# Reading a nanobody interface on a clostridial nucleotidyltransferase

The starting design is a 123-residue nanobody (VHH) that rests its CDR2 and CDR3 loops against a predicted nucleotidyltransferase from Clostridia, or possibly a single domain of that protein. All structures and effects described here are predictions from models, and none has been checked by experiment.

Target sequence: MNSPEEVTRVRRFLLEREEKMRQARELARGQVIARLKHALQVVAPLFPVDRVYLYGSMLSGRWRQDSDLDLAVEGDLSSSELFKLWAELDRLLEQEIDLREMSRLPFREKIQREGILLYERKDPSPY

Starting nanobody: EVQLVESGGGLVKPGGSLRLSCAASGFTLSDYNMAWFRQAPGKEREFVSAIFWSGFTYYADSVKGRFTISRDNAKNSLYLQMNSLRAEDTAVYYCARGDRDRYGTRLSSYDYWGQGTLVTVSS

The two are predicted to dock like this:
Amino acid sequence: MNSPEEVTRVRRFLLEREEKMRQARELARGQVIARLKHALQVVAPLFPVDRVYLYGSMLSGRWRQDSDLDLAVEGDLSSSELFKLWAELDRLLEQEIDLREMSRLPFREKIQREGILLYERKDPSPY
Amino acid sequence: EVQLVESGGGLVKPGGSLRLSCAASGFTLSDYNMAWFRQAPGKEREFVSAIFWSGFTYYADSVKGRFTISRDNAKNSLYLQMNSLRAEDTAVYYCARGDRDRYGTRLSSYDYWGQGTLVTVSS
Repeated sequence: MNSPEEVTRVRRFLLEREEKMRQARELARGQVIARLKHALQVVAPLFPVDRVYLYGSMLSGRWRQDSDLDLAVEGDLSSSELFKLWAELDRLLEQEIDLREMSRLPFREKIQREGILLYERKDPSPY
Repeated sequence: EVQLVESGGGLVKPGGSLRLSCAASGFTLSDYNMAWFRQAPGKEREFVSAIFWSGFTYYADSVKGRFTISRDNAKNSLYLQMNSLRAEDTAVYYCARGDRDRYGTRLSSYDYWGQGTLVTVSS
């Protein structure tokens, strides 16, 4: 059995490793969100999108590096426009995208309250 | 009651063709996004193709140009025409239904599944 000093040293190493891993996960999460916001700034203006929210595992703290991105879109999109929006996001991002229309979600109020707002269309400025 | 029943699987030689069918009951097929997935032995189930309620189609790169998804609204049925079959196409093929407001190629994008039909491509 190792000495008390060795046990303490090993325990500190393990705790420091856990914290380092937690920090790395949070950095990676932030990078994914930033890339998603950037992609939406490019793509969403091409469609009648009012807002896009992120929900699911990104909100619950259960996010992992291989987690999918669950998006809810608000706007007056035709079926063709919704498909094309999804396809453009799928092309630009490495993570798999699940895209849903907000108006049809039974939990939409929770997403609107608790979700991460990724994109919101700006009204034209008055002259 | 929503049901999806696949048929048309079988043994076929490399380079051959096969047509899979999926009979839908309990819903109008053309009101939903419909897809084919497949699962080879020891592998995860993977996306093959979708036909969205609007009529647009989408294909995995591995099958583009060889497979054609279609539907017959009068028969409430989904089809997959598979041409130029290869050994790597050997799998159980599944029909899946997703809500028309939901787009994705993941298993979780679809909420109803058939039992599957086996396709074996072998000399």

Residues are numbered sequentially along each chain, not by an antibody scheme. CDR2 meets a helical face of the target: binder F52, W53 and F56 cover target S79, S80 and F83, while binder Y58 lies against target W86 and hydrogen-bonds to target D90.

CDR3 spans that face and the neighbouring strands. Binder Y103 and T105 both touch target W86, and binder R102, R106 and S109 meet an acidic patch around target D98. Nearby, binder D99 forms a salt bridge with target R100.

## CDR3 between the helix and the strands

Introducing Y103N is predicted to lower binding to the target. The CDR3 tyrosine nestles against target L82, F83 and W86, and its backbone hydrogen-bonds to target W86 and to the backbone of target L99. The mutant cannot be placed reliably, so its contacts are unknown. Asparagine offers the same backbone groups, which suggests that the missing ring is the problem. The starting sequence remains the working design.

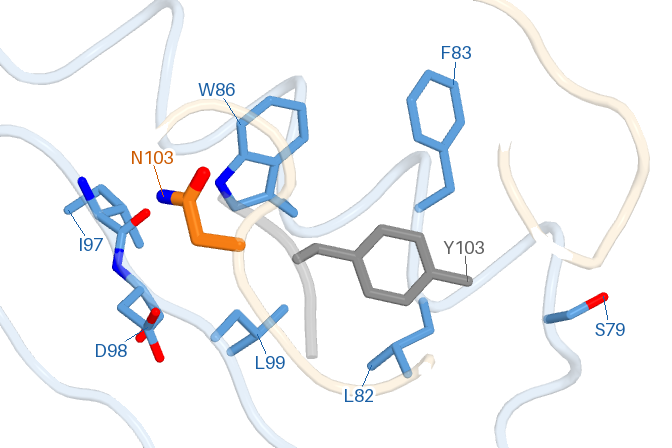
Y103N laid onto the earlier pose near target L82, F83, W86 and L99, with the old side chain in gray, the new one in orange and target residues in blue. In every panel, a dashed line is a polar contact in that particular model; a bond that most other predictions lack is treated as absent in the text.

R102L improves predicted binding. This CDR3 arginine lies across target D98 and R100, forming a salt bridge with the first but bringing its positive charge close to the second. Leucine keeps the packing against both, and removing the repulsion plausibly outweighs losing the salt bridge. Binder F52 also gains packing against target W86, as does binder Y58 against target D90. R102L is carried into the working design.

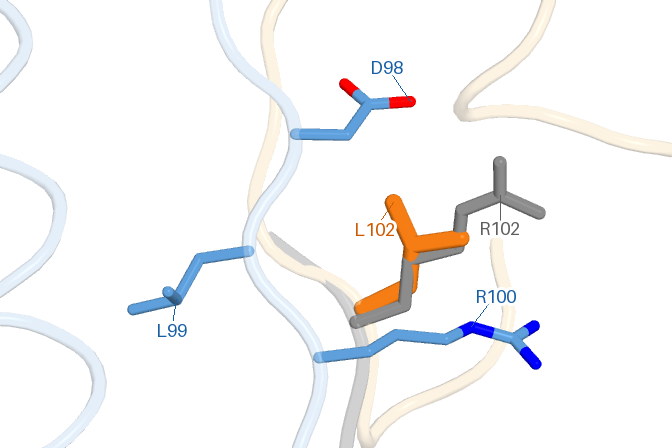
R102L beside target D98, L99 and R100.

Next comes the G104M mutant, whose modelled binding is far weaker than that of the working design. The glycine, in the middle of CDR3, only grazes target W86, I97 and D98. No dependable pose emerges with methionine, but a long, nonpolar side chain may crowd this partly acidic spot or disturb the bend of the loop. Sparse contact does not always mean there is space for a large residue, and the edit is dropped.

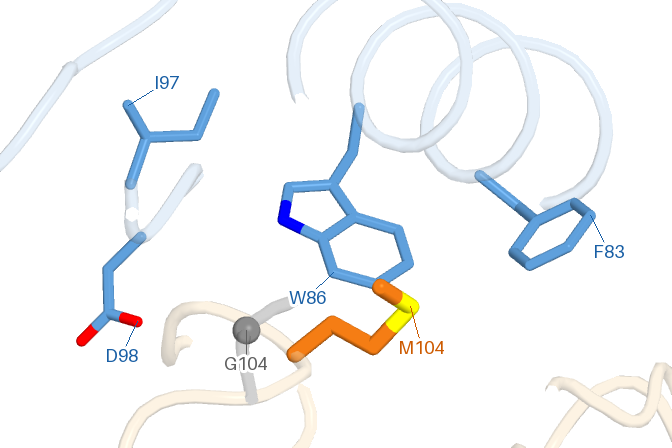
G104M laid onto the earlier pose, with target F83, W86, I97 and D98.

Introducing T105H is expected to lower binding sharply. Threonine at this CDR3 position sits against the indole ring of target W86, and the mutant's placement is too uncertain to show what histidine does instead. A compact, branched side chain may fit where a wider polar ring cannot. The working design keeps T105.

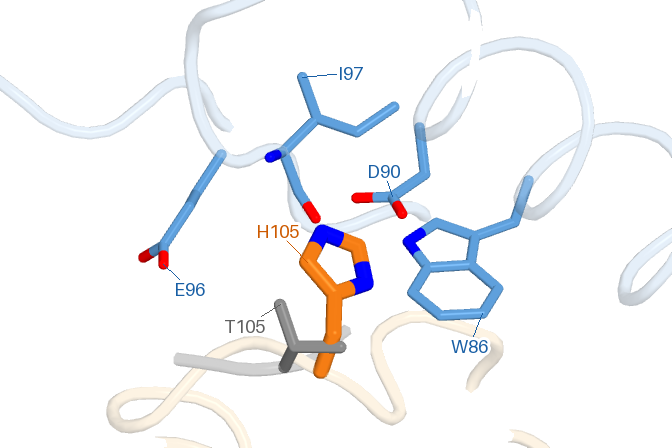
T105H laid onto the earlier pose, with target W86, D90, E96 and I97.

Y103L greatly weakens computed binding. Leucine is hydrophobic and might seem suited to the patch of target L82, F83 and W86 that tyrosine covers, yet the mutant has no trustworthy pose. Together with Y103N, this suggests that the site needs the reach and flat face of an aromatic ring, and that hydrophobicity alone falls short. Tyrosine stays.

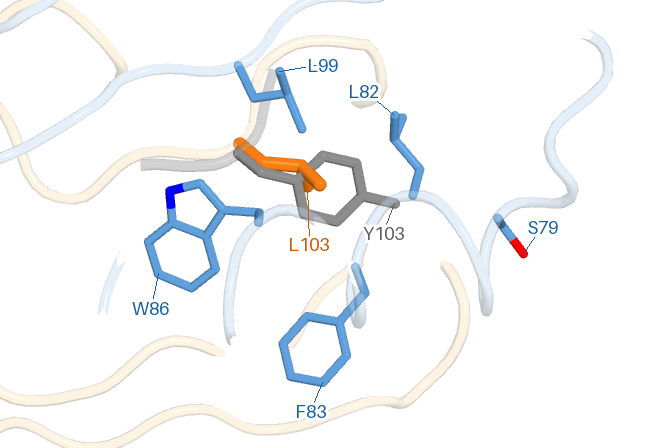
Y103L among target L82, F83, W86 and L99.

For the R106Y mutant, predicted binding is much weaker than that of the working design. The CDR3 arginine lies along target D68, E96 and D98 and forms salt bridges with target D68, D70 and D98. Where tyrosine would sit is unresolved, but a neutral ring cannot replace those charge pairs, so the edit is set aside. Compare binder position 102, where arginine faced mixed charges and was dispensable: here its partners are all acidic.

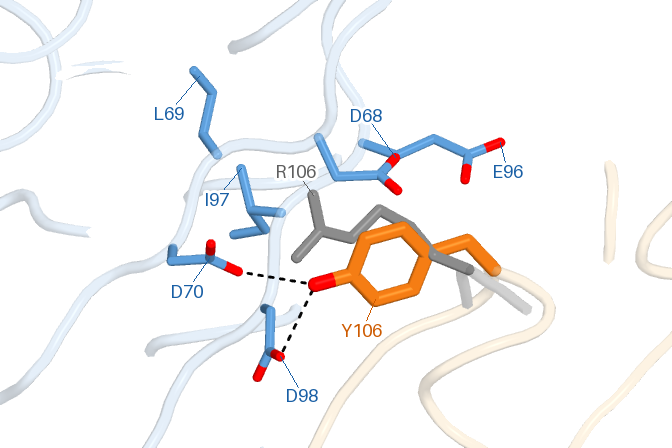
R106Y near target D68, D70, E96 and D98.

## CDR2 on the helical face

Introducing W53L will, by prediction, lower binding. The CDR2 tryptophan leans on target S79, whereas leucine makes no lasting contact with the target, presumably because it is too short. Elsewhere, binder F56 picks up target K84 and binder Y58 loses its packing against target D90. The working design retains W53.

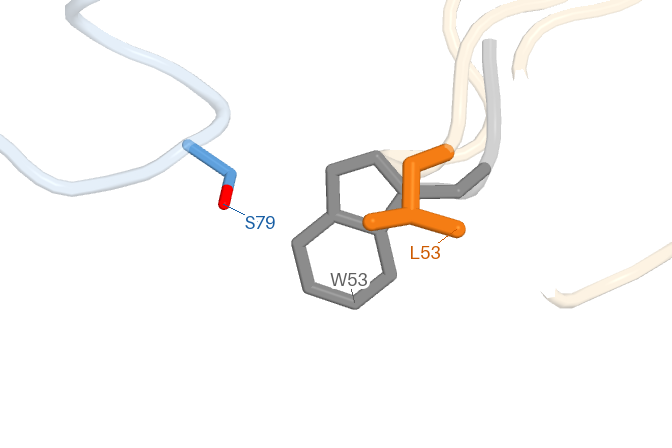
W53L next to target S79.

Y58G severely weakens modelled binding. In the working design, this CDR2 tyrosine stretches over target F83, W86, A87 and D90 and hydrogen-bonds to that aspartate. The mutant yields no reliable arrangement of the complex. Glycine removes the entire side chain, probably uncovering this part of the helix, and may also loosen the binder's backbone. The edit is not kept.

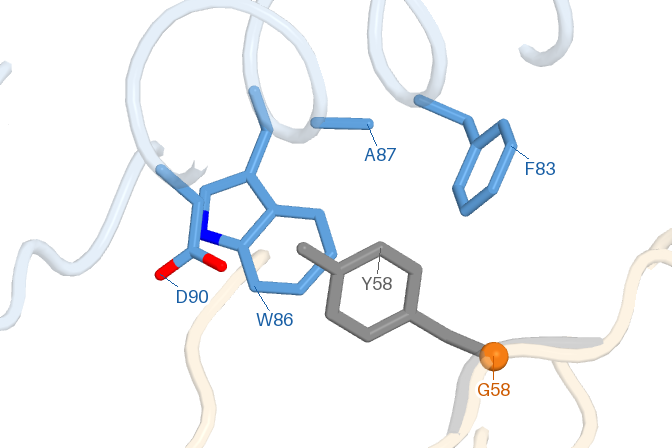
Y58G laid onto the earlier pose, with target F83, W86, A87 and D90.

## Around target D98 and S79

The G104S mutant is predicted to bind more strongly than the working design. Where glycine merely brushes target W86, I97 and D98, serine makes a hydrogen bond to the aspartate. Set beside methionine, it suggests that this position has room for a short side chain and rewards one that can donate a hydrogen bond to the nearby carboxylate. G104S joins R102L in the working design.

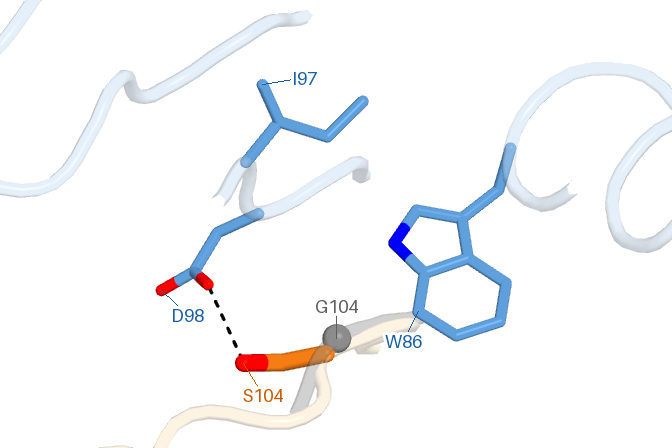
G104S with target W86, I97 and D98.

Introducing S54Q is expected to raise binding. The CDR2 serine hardly reaches target S79, while glutamine hydrogen-bonds to that residue's backbone. The likely advantage is length, since both side chains are polar but glutamine carries its polar group far enough to cross the gap. S54Q is carried forward.

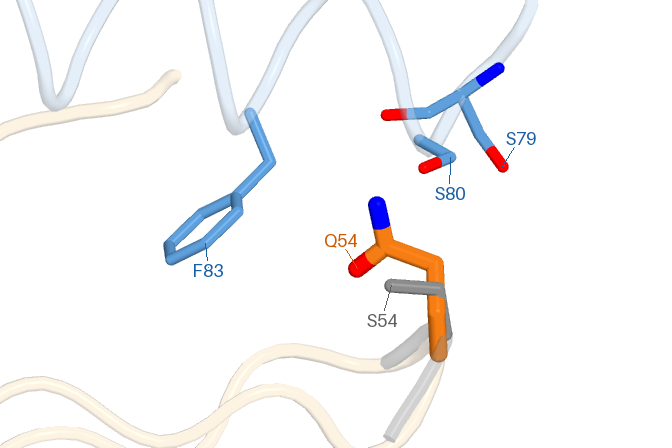
S54Q near target S79, S80 and F83.

Y103K weakens predicted binding by a wide margin. The tyrosine it replaces now contacts the side of target L99 as well as target L82, F83 and W86, and the lysine mutant cannot be positioned with confidence. Lysine has length, but it lacks a flat face and would bring a charge into a nonpolar patch. Polar, aliphatic and charged replacements all point to the value of the ring, so Y103 remains.

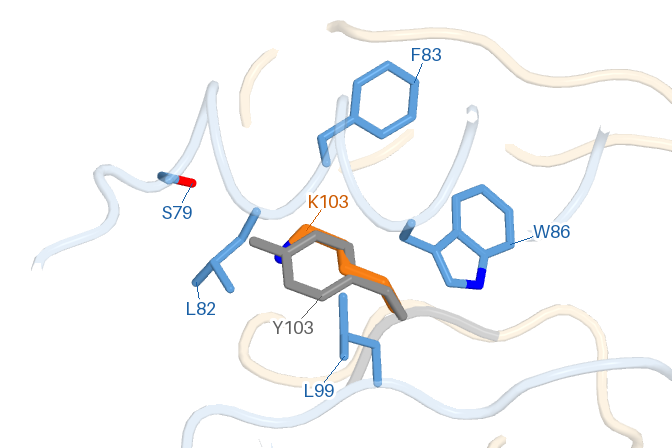
Y103K among target L82, F83, W86 and L99.

With the S109A mutant, computed binding is stronger than that of the working design. Serine at this CDR3 position hydrogen-bonds to target D98, and alanine has no persistent target contact, so the contacts do not explain the gain. One possibility is that the bond adds little now that binder S104 engages the same aspartate. S109A enters the working design.

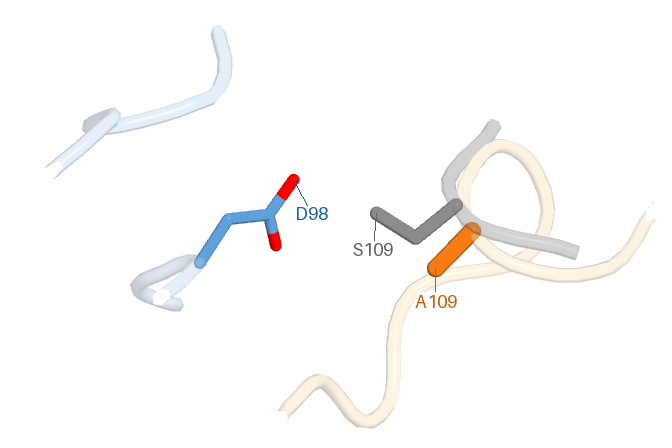
S109A beside target D98.

Introducing L102I is predicted to leave binding about the same. Isoleucine rests on target D98 and R100 just as leucine does. Elsewhere, the salt bridge from binder D99 to target R100 disappears, but so does a close approach of like charges between binder framework K64 and target R91, and these changes may offset each other. Either aliphatic side chain seems to serve, and the working design keeps leucine.

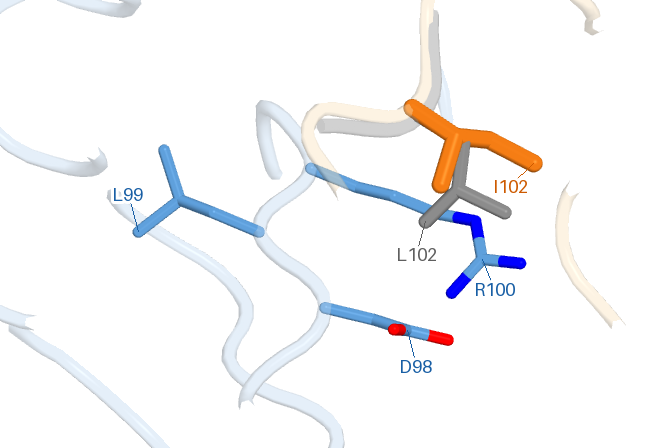
L102I beside target D98, L99 and R100.

## On either side of target W86

F52P greatly weakens expected binding. The CDR2 phenylalanine touches the rings of target F83 and W86, whereas proline keeps only the contact with target F83. Binder Y103 also loses its packing against target L99. The cost may come both from thinning the aromatic cluster and from the constraint proline places on the CDR2 backbone. F52 is retained.

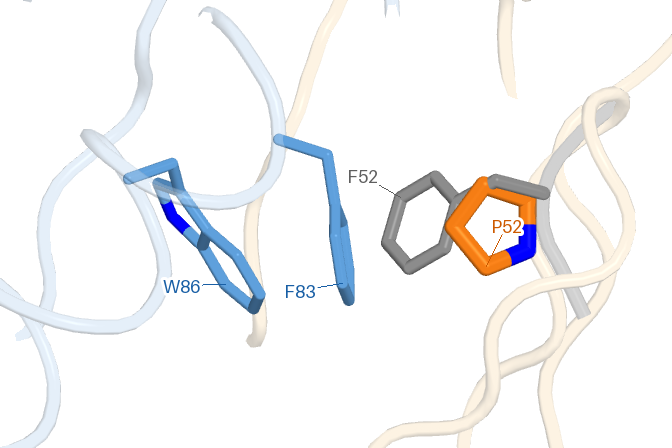
F52P with target F83 and W86.

The Y58V mutant has weaker predicted binding than the working design. Valine still meets target F83 and W86, but gives up the contacts with target A87 and D90, including the hydrogen bond. Binder S108 loses its hydrogen bond to target D68, although binder K64 is no longer close to the like charge of target R91. The loss is milder than it was with glycine, consistent with valine doing part of the tyrosine's job. Y58 stays.

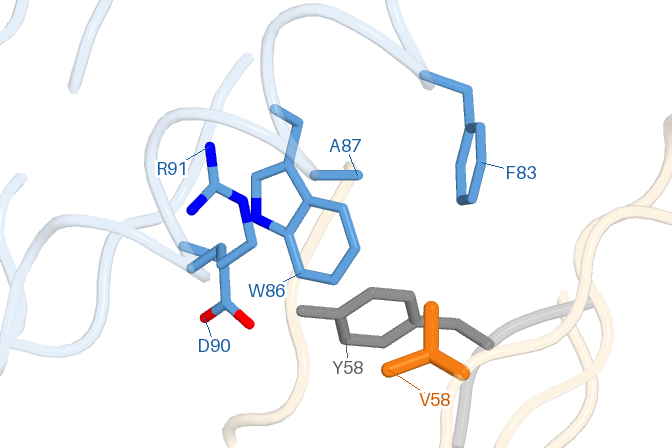
Y58V along target F83, W86, A87, D90 and R91.

Introducing S104K lowers modelled binding. Lysine trades the serine's hydrogen bond and packing with target D98 for a salt bridge to target D68 and contact with target E96. Binder T105 gains hydrogen bonding to target E96, and binder F56 now touches target S79. However, binder W53 and Q54 lose their contacts with target S79, and binder D99 loses its salt bridge to target R100. The long side chain appears to reach an acidic partner at the price of shifting the wider interface, so serine is kept.

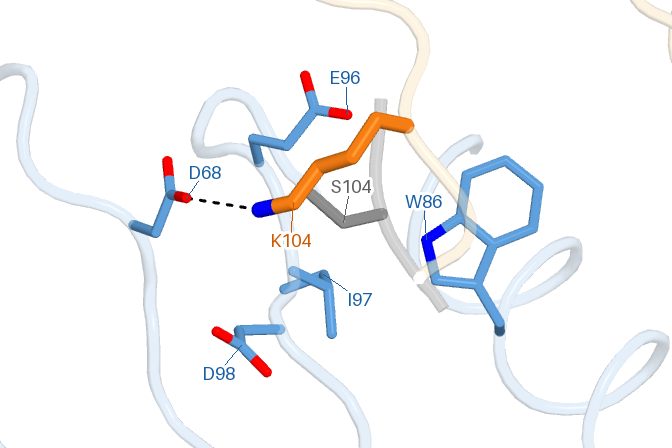
S104K near target D68, W86, E96, I97 and D98.

## The interface as a whole

The best design overall is R102L/G104S/S54Q/S109A. It is predicted to bind far better than the starting nanobody, and its interface is modelled with confidence.

Final sequence: EVQLVESGGGLVKPGGSLRLSCAASGFTLSDYNMAWFRQAPGKEREFVSAIFWQGFTYYADSVKGRFTISRDNAKNSLYLQMNSLRAEDTAVYYCARGDRDLYSTRLSAYDYWGQGTLVTVSS

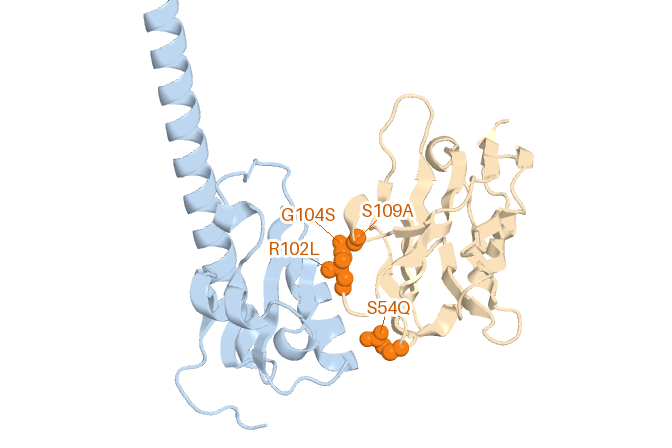
The whole final complex, with the target in pale blue, the binder in pale orange and the side chains changed by R102L/G104S/S54Q/S109A as orange spheres.

On the target's helical face, the predictions favor aromatic side chains. Binder Y103, Y58 and F52 carry the packing around target F83 and W86, with the tyrosine at 58 also hydrogen-bonding to target D90. Compact binder T105 suits its place against target W86. Near target S79, reach appears to matter, supplied by binder W53 and Q54.

Along the target's strands, the predictions favor matching the local charge. That means arginine at binder position 106 among the acids, but a neutral leucine or isoleucine at 102, where target D98 and R100 lie side by side. They also favor a small hydrogen-bond donor at binder position 104 and, for less clear reasons, alanine at 109.

The predictions argue against replacing the tested aromatic rings with nonaromatic side chains, removing the charge at binder position 106, or adding bulk at binder positions 104 and 105. They favor a new contact when the rest of the interface can stay in place around it.